A nanobody against a polymerase beta nucleotidyltransferase domain

The target was a polymerase beta nucleotidyltransferase domain-containing protein from Gammaproteobacteria.

Target sequence: MDCGLNERVIRQIQQVMAENPEIGKAILYGSRAKGNYRNGSDIDLTLIADNEASLILDSIYQLDEQLDALFLPYSFDLSILSEIDNSNLVQHIQRVGVVFYQKISKNSVEIS

Starting nanobody, numbered sequentially: EVQLVESGGGLVQAGGSLRLSCVASGIGANVYNNAWYRQPPGNERDWVATILGSRINYADSVKGRFTVSRDNAKNTLYLQMNSLEPEDTATYYCWDYYRLIWGQGTLVTVSS

Predicted complex (target, then binder):
């Protein structure tokens, strides 16, 4: 993915997300997903809950705090997909969204 | 691999009704964060409706005529289309926000 972030930064962010078991997937959108980002562009991520897990506002605050602790020179714009009210934003995510993080399913790695 | 398969399309007279289905199949298949789109002949795909969890939104052109519903037990998304007009002629597609995939589409032709 060419989103203007190096691989190490991407892996650090993905690892933080993996520490939050309620997150099933994170979709990158905005300028970094389109490839027209600038140096100061936000990292726009929308989250989808894992199966029947619940994502709530506190989940976003906790994730934001954990990402801040990485001391990266980037600002994050975090949302929960199913809570977005803006239909234009949801359509934008459909057009340009790319998988940034996906939780590894235990069923896919369990005994054959 | 999860697949989306739309069905229920066909030829219908103006003023008529059709119900489209989108069945998600495969291991881990579900319908939760989805959309209906349509592509009129010779045009781009246009947004019709989204269903994000329990929240449903419609394009202005279909409000009051189209209804989205979900049957979780059957992994099926429905689009009930009433008071059909020739302008509704299109191939209708199901979209999955979790997997970022389209169905194959089902053709709806509304004759005057």
């Amino acid at each position: 993915m060419d989103c203007g972030l190096n691989e190490r930064v991407i892996r650090q962010i993905q690892q933080v997300m993996a520490e939050n078991p309620e997150i099933g997937k994170a979709i990158l959108y905005g300028s970094r997903a389109k490839g027209n980002y600038r140096n100061g562009s936000d990292i726009d991520l929308t989250l989808i809950a894992d199966n029947e897990a619940s994502l709530i506002l506190d989940s976003i605050y906790q994730l934001d705090e954990q990402l801040d602790a990485l001391f990266l020179p980037y600002s994050f714009d975090l949302s929960i997909l199913s809570e977005i009210d803006n239909s234009n934003l949801v359509q934008h995510i459909q057009r340009v969204g790319v998988v940034f993080y996906q939780k590894i399913s235990k069923n896919s790695v369990e005994i054959s | 691999e999860v697949q989306l398969v739309e069905s229920g399309g066909g030829l219908v007279q103006a003023g008529g009704s059709l119900r489209l289905s989108c069945v998600a199949s495969g291991i881990g298949a579900n319908v939760y964060n989805n959309a209906w789109y349509r592509q009129p002949p010779g045009n781009e795909r246009d947004w019709v409706a989204t269903i994000l969890g329990s929240r449903i939104n419609y394009a202005d052109s279909v409000k009051g005529r189209f209804t989205v519903s979900r049957d979780n037990a059957k992994n099926t998304l429905y689009l009930q289309m009433n008071s059909l007009e020739p302008e509704d002629t299109a191939t209708y597609y199901c979209w999955d926000y979790y997997r970022l995939i389209w169905g194959q589409g089902t053709l709806v032709t509304v004759s005057s």

Every structure and binding effect here was predicted from computer-built interfaces, and none was measured.

The first mutant was R55K/N57D, in CDR2. The binder's R55 had hydrogen-bonded to the target backbone at S82 and I84 and formed a salt bridge with D85, while N57 grazed target S87. My guess from the modelling was that the pair greatly weakened binding. No reliable pose emerged. An aspartate so near target D85 may have been repelled.

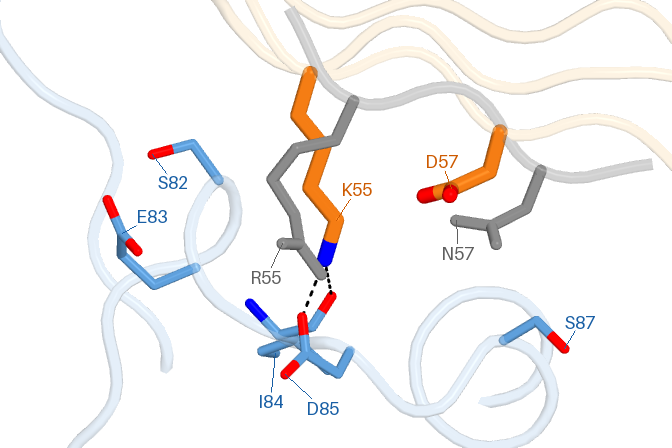
R55K/N57D near target S82, I84, D85 and S87, with old side chains gray, new ones orange and target residues blue. These views use one predicted model apiece and draw its polar contacts as dashes; only those that persist from model to model count as bonds in the text.

Next came R55N/Y98F/L100Q. Besides removing that arginine, it changed two CDR3 residues: Y98, which lay against target K25 and I48, and L100, against target I27 and V98. These substitutions likely made a much looser binder than the starting design. The model could not place it reliably. Losing both a charge pair and a hydrophobic contact was a plausible cause.

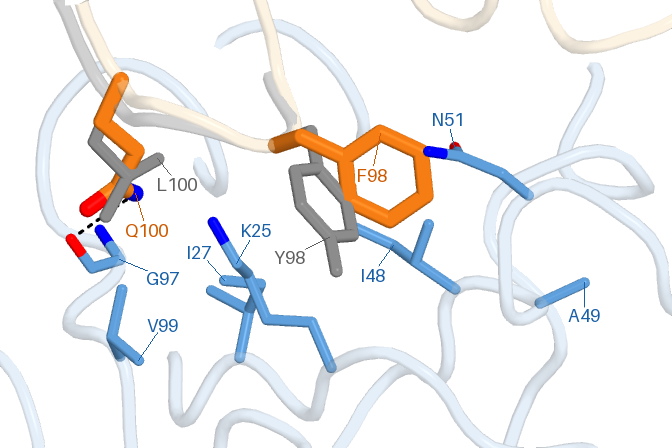
Y98F/L100Q near target K25, I27 and I48.

In L52V/Y97K/Y98N, CDR2's L52 had covered target L81, S82 and V90, and CDR3's Y97 had met target L81, V90, I93 and Q94. Relative to the starting design, the mutant was predicted to associate far more weakly. Its pose was uncertain, perhaps because lysine brought a charge into a largely greasy patch.

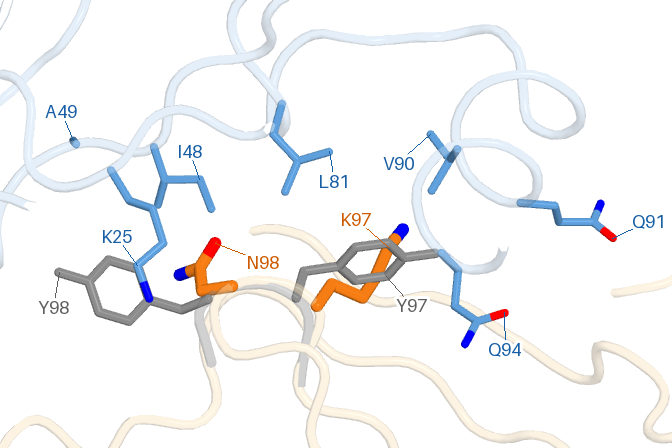
Y97K/Y98N laid onto the earlier pose, near target K25, I48, L81 and V90.

N57A/L100F altered the light touch on target S87 and the leucine beside target I27. The substitutions sharply reduced predicted affinity. F100 reached target I27, I48, L81, I93 and Q94, but the binder shifted, and its N33 and L52 lost target L81. The ring may have fitted only by displacing other contacts.

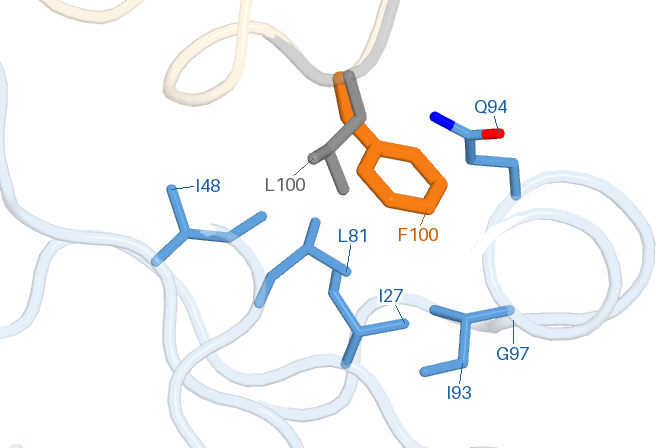
L100F near target I27, I48, L81 and I93, with the old binder laid onto the new pose.

N57Q/L100M changed the same two residues, by target S87 and I27. This pair improved computed affinity and became the current lead. Q57 hydrogen-bonded to the backbone of target D85, and M100 added target G97 to the leucine's contacts, although Y97 lost target I93. Glutamine's reach and methionine's flexibility could each have helped.

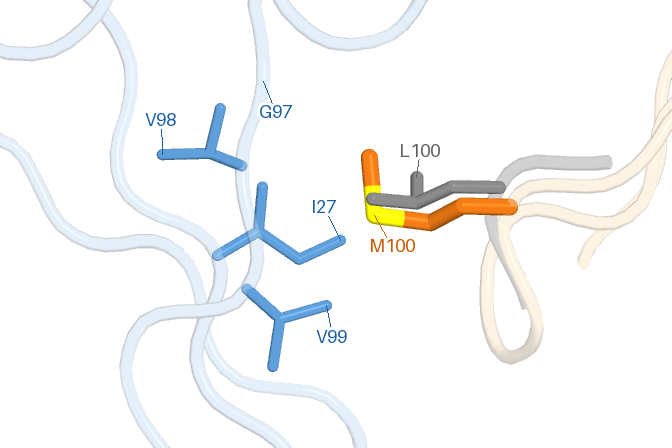
L100M near target I27, G97 and V98.

In I27V/Y32L/L52P, the binder's I27, in CDR1, had only brushed target N107, Y32 had no lasting partner, and L52 covered target L81, S82 and V90. The mutant performed far worse than the current lead in the predictions. The pose moved, L32 met target N51 and E52, and P52 kept only S82. Proline probably gave up hydrophobic cover and may have distorted CDR2.

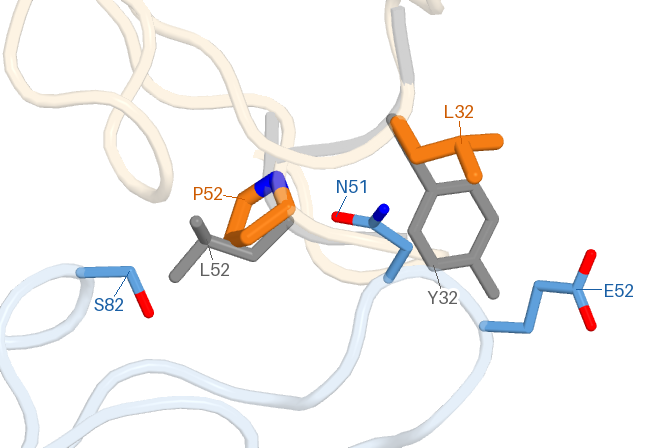
L52P/Y32L near target N51, E52 and S82, with the old binder laid onto the new pose.

N30D/Y98W replaced a CDR1 residue with no regular contact and a tyrosine that now rested on target G24, K25 and I48 and hydrogen-bonded to G24, K25 and Q102. My expectation from the model was much weaker binding. No dependable pose was found. Tryptophan may have been too bulky, or D30 unwelcome near the target's acidic D50 and E52.

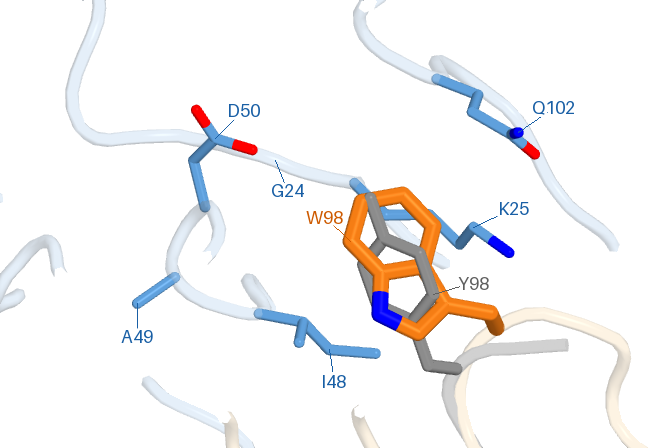
Y98W near target G24, K25, I48 and Q102.

Then came Y32R/N33D/R55K. Y32 had been idle, N33 touched target L81, and R55 paired with target E83 and D85. The combination likely made a tighter binder, and it became the current lead. R32 hydrogen-bonded to the target backbone at A49 and D50, while D33 skimmed I48 and S82. K55 kept the D85 salt bridge and bonded to the backbone of E83. The new CDR1 anchor seemed the best explanation, though it was never tested alone. Lysine's presence here also cast suspicion on N57D in the first mutant.

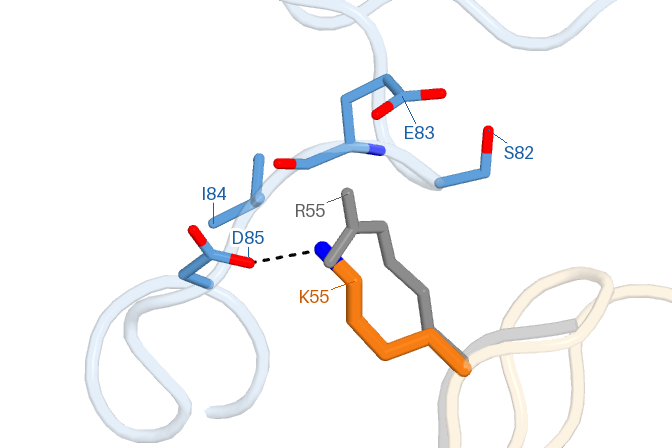
R55K near target S82, E83, I84 and D85.

R32F/D33E changed the arginine holding target A49 and D50 and the aspartate beside target I48. Relative to the current lead, it weakened the modelled association. E33 settled against I48, but F32 found no stable partner, presumably because its ring could not donate hydrogen bonds.

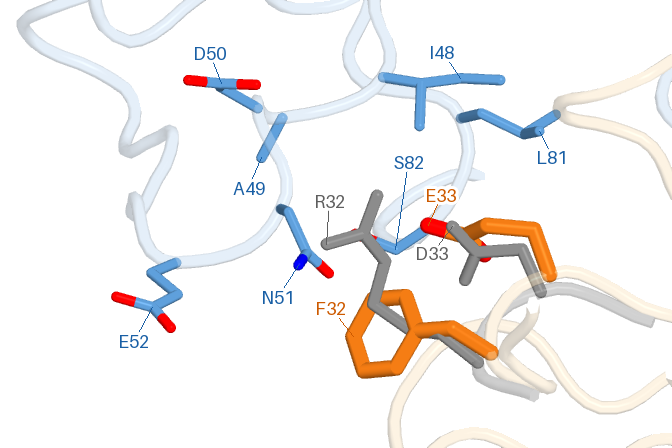
R32F/D33E near target I48, A49 and D50.

R32T/Y97H replaced that arginine together with the tyrosine lying on target L81, V90 and Q94. The substitutions were predicted to reduce affinity greatly. The placement became unreliable. Threonine was probably too short to reach the target backbone, and histidine too small and polar for the patch.

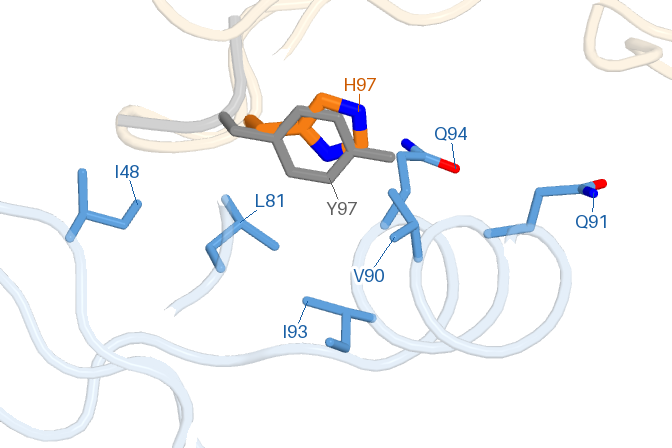
Y97H laid onto the earlier pose, near target L81, V90 and Q94.

Y97P/R99L changed the same tyrosine and a CDR3 arginine that only grazed target K25. Here, computed affinity fell steeply. No trustworthy complex formed. Proline likely left the hydrophobic patch uncovered and constrained the loop.

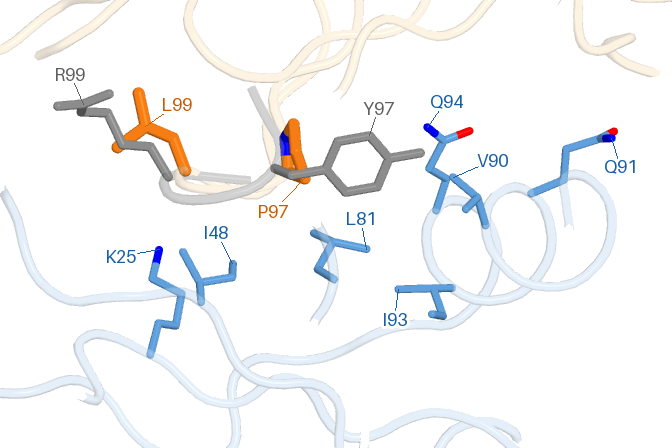
Y97P/R99L near target K25, L81, V90 and Q94.

Y98K/R99K replaced the tyrosine spanning target G24, K25, I48 and Q102, and its loosely engaged neighbor. This mutant was predicted to perform far worse than the current lead. K98 retained the backbone bond to target K25 and gained a hydrogen bond to N51, but lost the ring's packing. The binder's R32 also let go of target A49. A new polar contact apparently could not replace that broad fit.

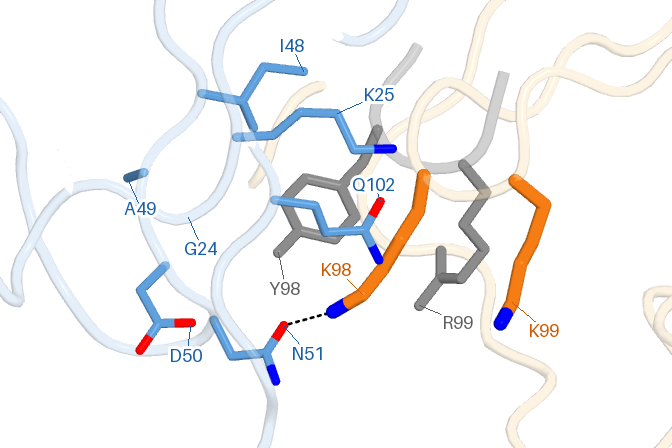
Y98K/R99K near target G24, K25, I48 and N51.

L52V/Y98I changed the leucine over target L81, S82 and V90, along with the same tyrosine. My reading of the prediction was that binding weakened greatly. The binder shifted, V52 met target I48 and L81, and I98 touched only K25. Both K55 and Q57 lost their bonds to target D85. The smaller side chains probably failed to hold the original orientation.

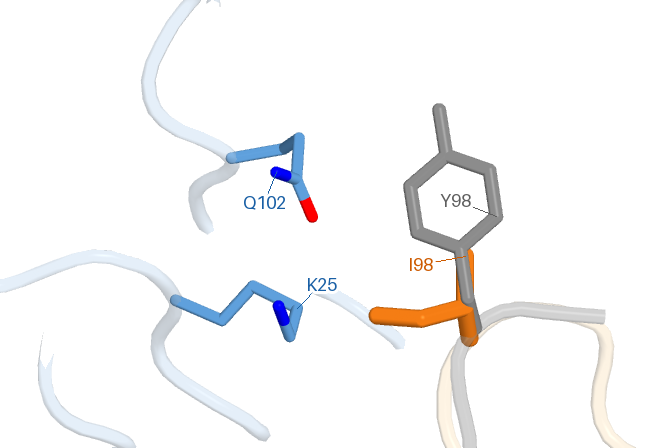
Y98I near target K25 and Q102, with the old binder laid onto the new pose.

R32N/L52F altered the anchor on target A49 and D50 and the leucine over target L81. It likely made a looser binder than the current lead. F52 kept all the leucine's partners, whereas N32 had none, so I suspected the shortened side chain at 32.

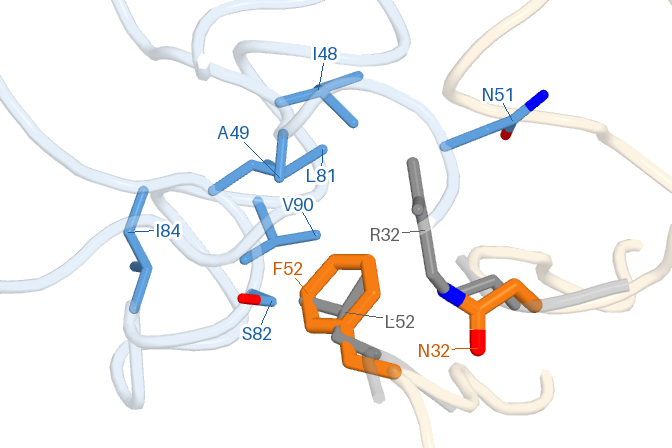
L52F/R32N near target A49, L81, S82 and V90.

R32D/K55R/Q57N changed that anchor and the two residues bonded to target E83 and D85. Relative to the current lead, the predicted association was far weaker. R55 preserved the salt bridge, but the backbone hydrogen bonds from all three positions disappeared. D32 may also have been repelled by the target's acidic loop.

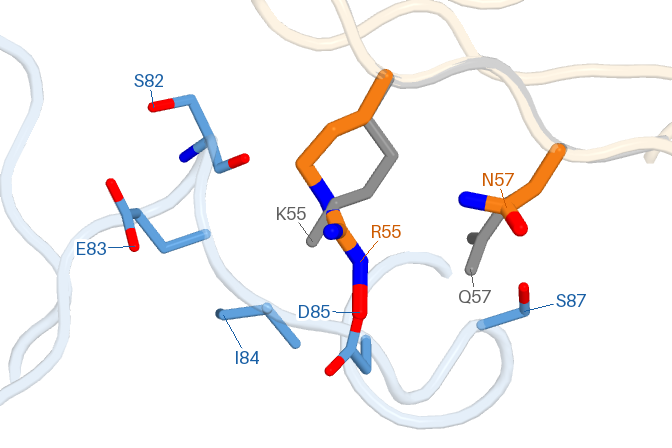
K55R/Q57N near target E83, D85 and S87.

R32Y/L52I again replaced the residues holding target A49 and D50 and covering L81, S82 and V90. The substitutions markedly reduced expected affinity. I52 kept the same partners, Y32 merely leaned on target N51, and Y98 lost target G24. The missing arginine bonds probably mattered, though the contacts did not fully explain so large a drop.

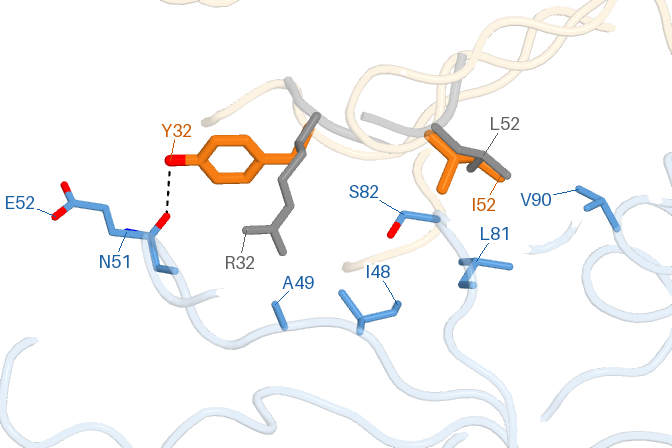
L52I/R32Y near target A49, N51, L81 and V90.

In Y97W/R99Q, the tyrosine had lain on target L81, V90 and Q94 and hydrogen-bonded to the backbone of V90, while R99 brushed target K25. The pair improved predicted affinity and became the current lead. W97 gave up the hydrogen bond but added target I27 and I93, and Q99 had no lasting contact. The larger ring probably filled the hydrophobic patch better, although removing a positive charge near target K25 could also have helped.

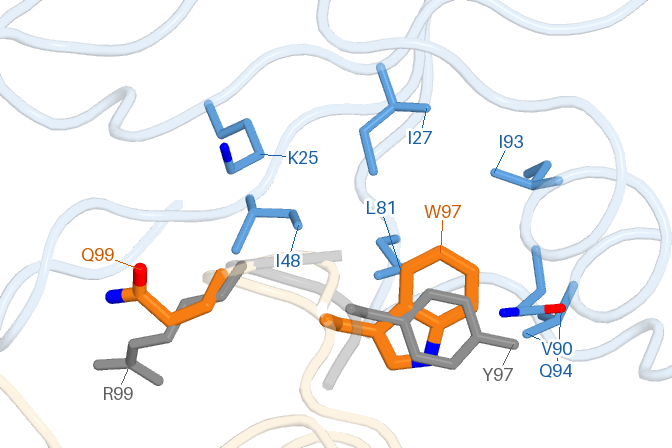
Y97W/R99Q near target K25, I27, L81, V90 and I93.

That mutant was the best overall, carrying Y32R/N33D/R55K/N57Q/Y97W/R99Q/L100M. It had a confidently modelled interface and was predicted to bind far better than the start.

Final sequence: EVQLVESGGGLVQAGGSLRLSCVASGIGANVRDNAWYRQPPGNERDWVATILGSKIQYADSVKGRFTVSRDNAKNTLYLQMNSLEPEDTATYYCWDWYQMIWGQGTLVTVSS

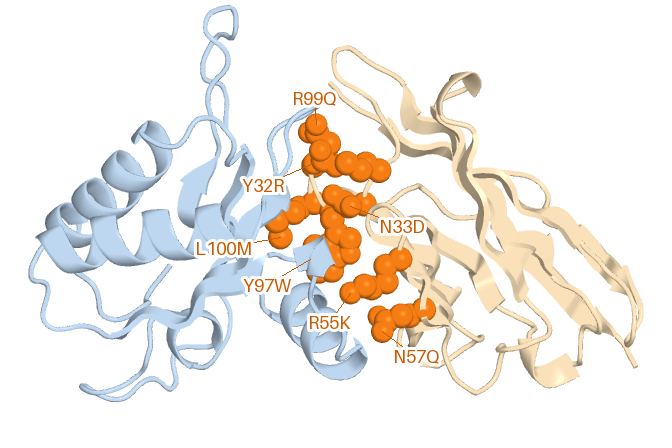
The final complex, with the target pale blue, the binder pale orange and side chains that differ from the start as orange spheres.

So what did this target want? The predictions favored a large aromatic at binder position 97 over target I27, L81, V90 and I93, flanked by leucine at 52 and flexible methionine at 100. They favored tyrosine at 98, combining packing with hydrogen bonds near target K25 and Q102. Around this core, long polar side chains reached the target's acidic loops: arginine at 32 for the backbone of A49 and D50, a positive charge at 55 for D85, and glutamine at 57 for that residue's backbone. The unchanged Y37, W47, W95 and W102 covered target S87, Q91 and Q94.

The predictions argued against replacing Y98 or R32, putting lysine, histidine or proline at 97, proline or valine at 52, aspartate at 57, or phenylalanine at 100. Since every mutant combined substitutions, each of these preferences remained an inference.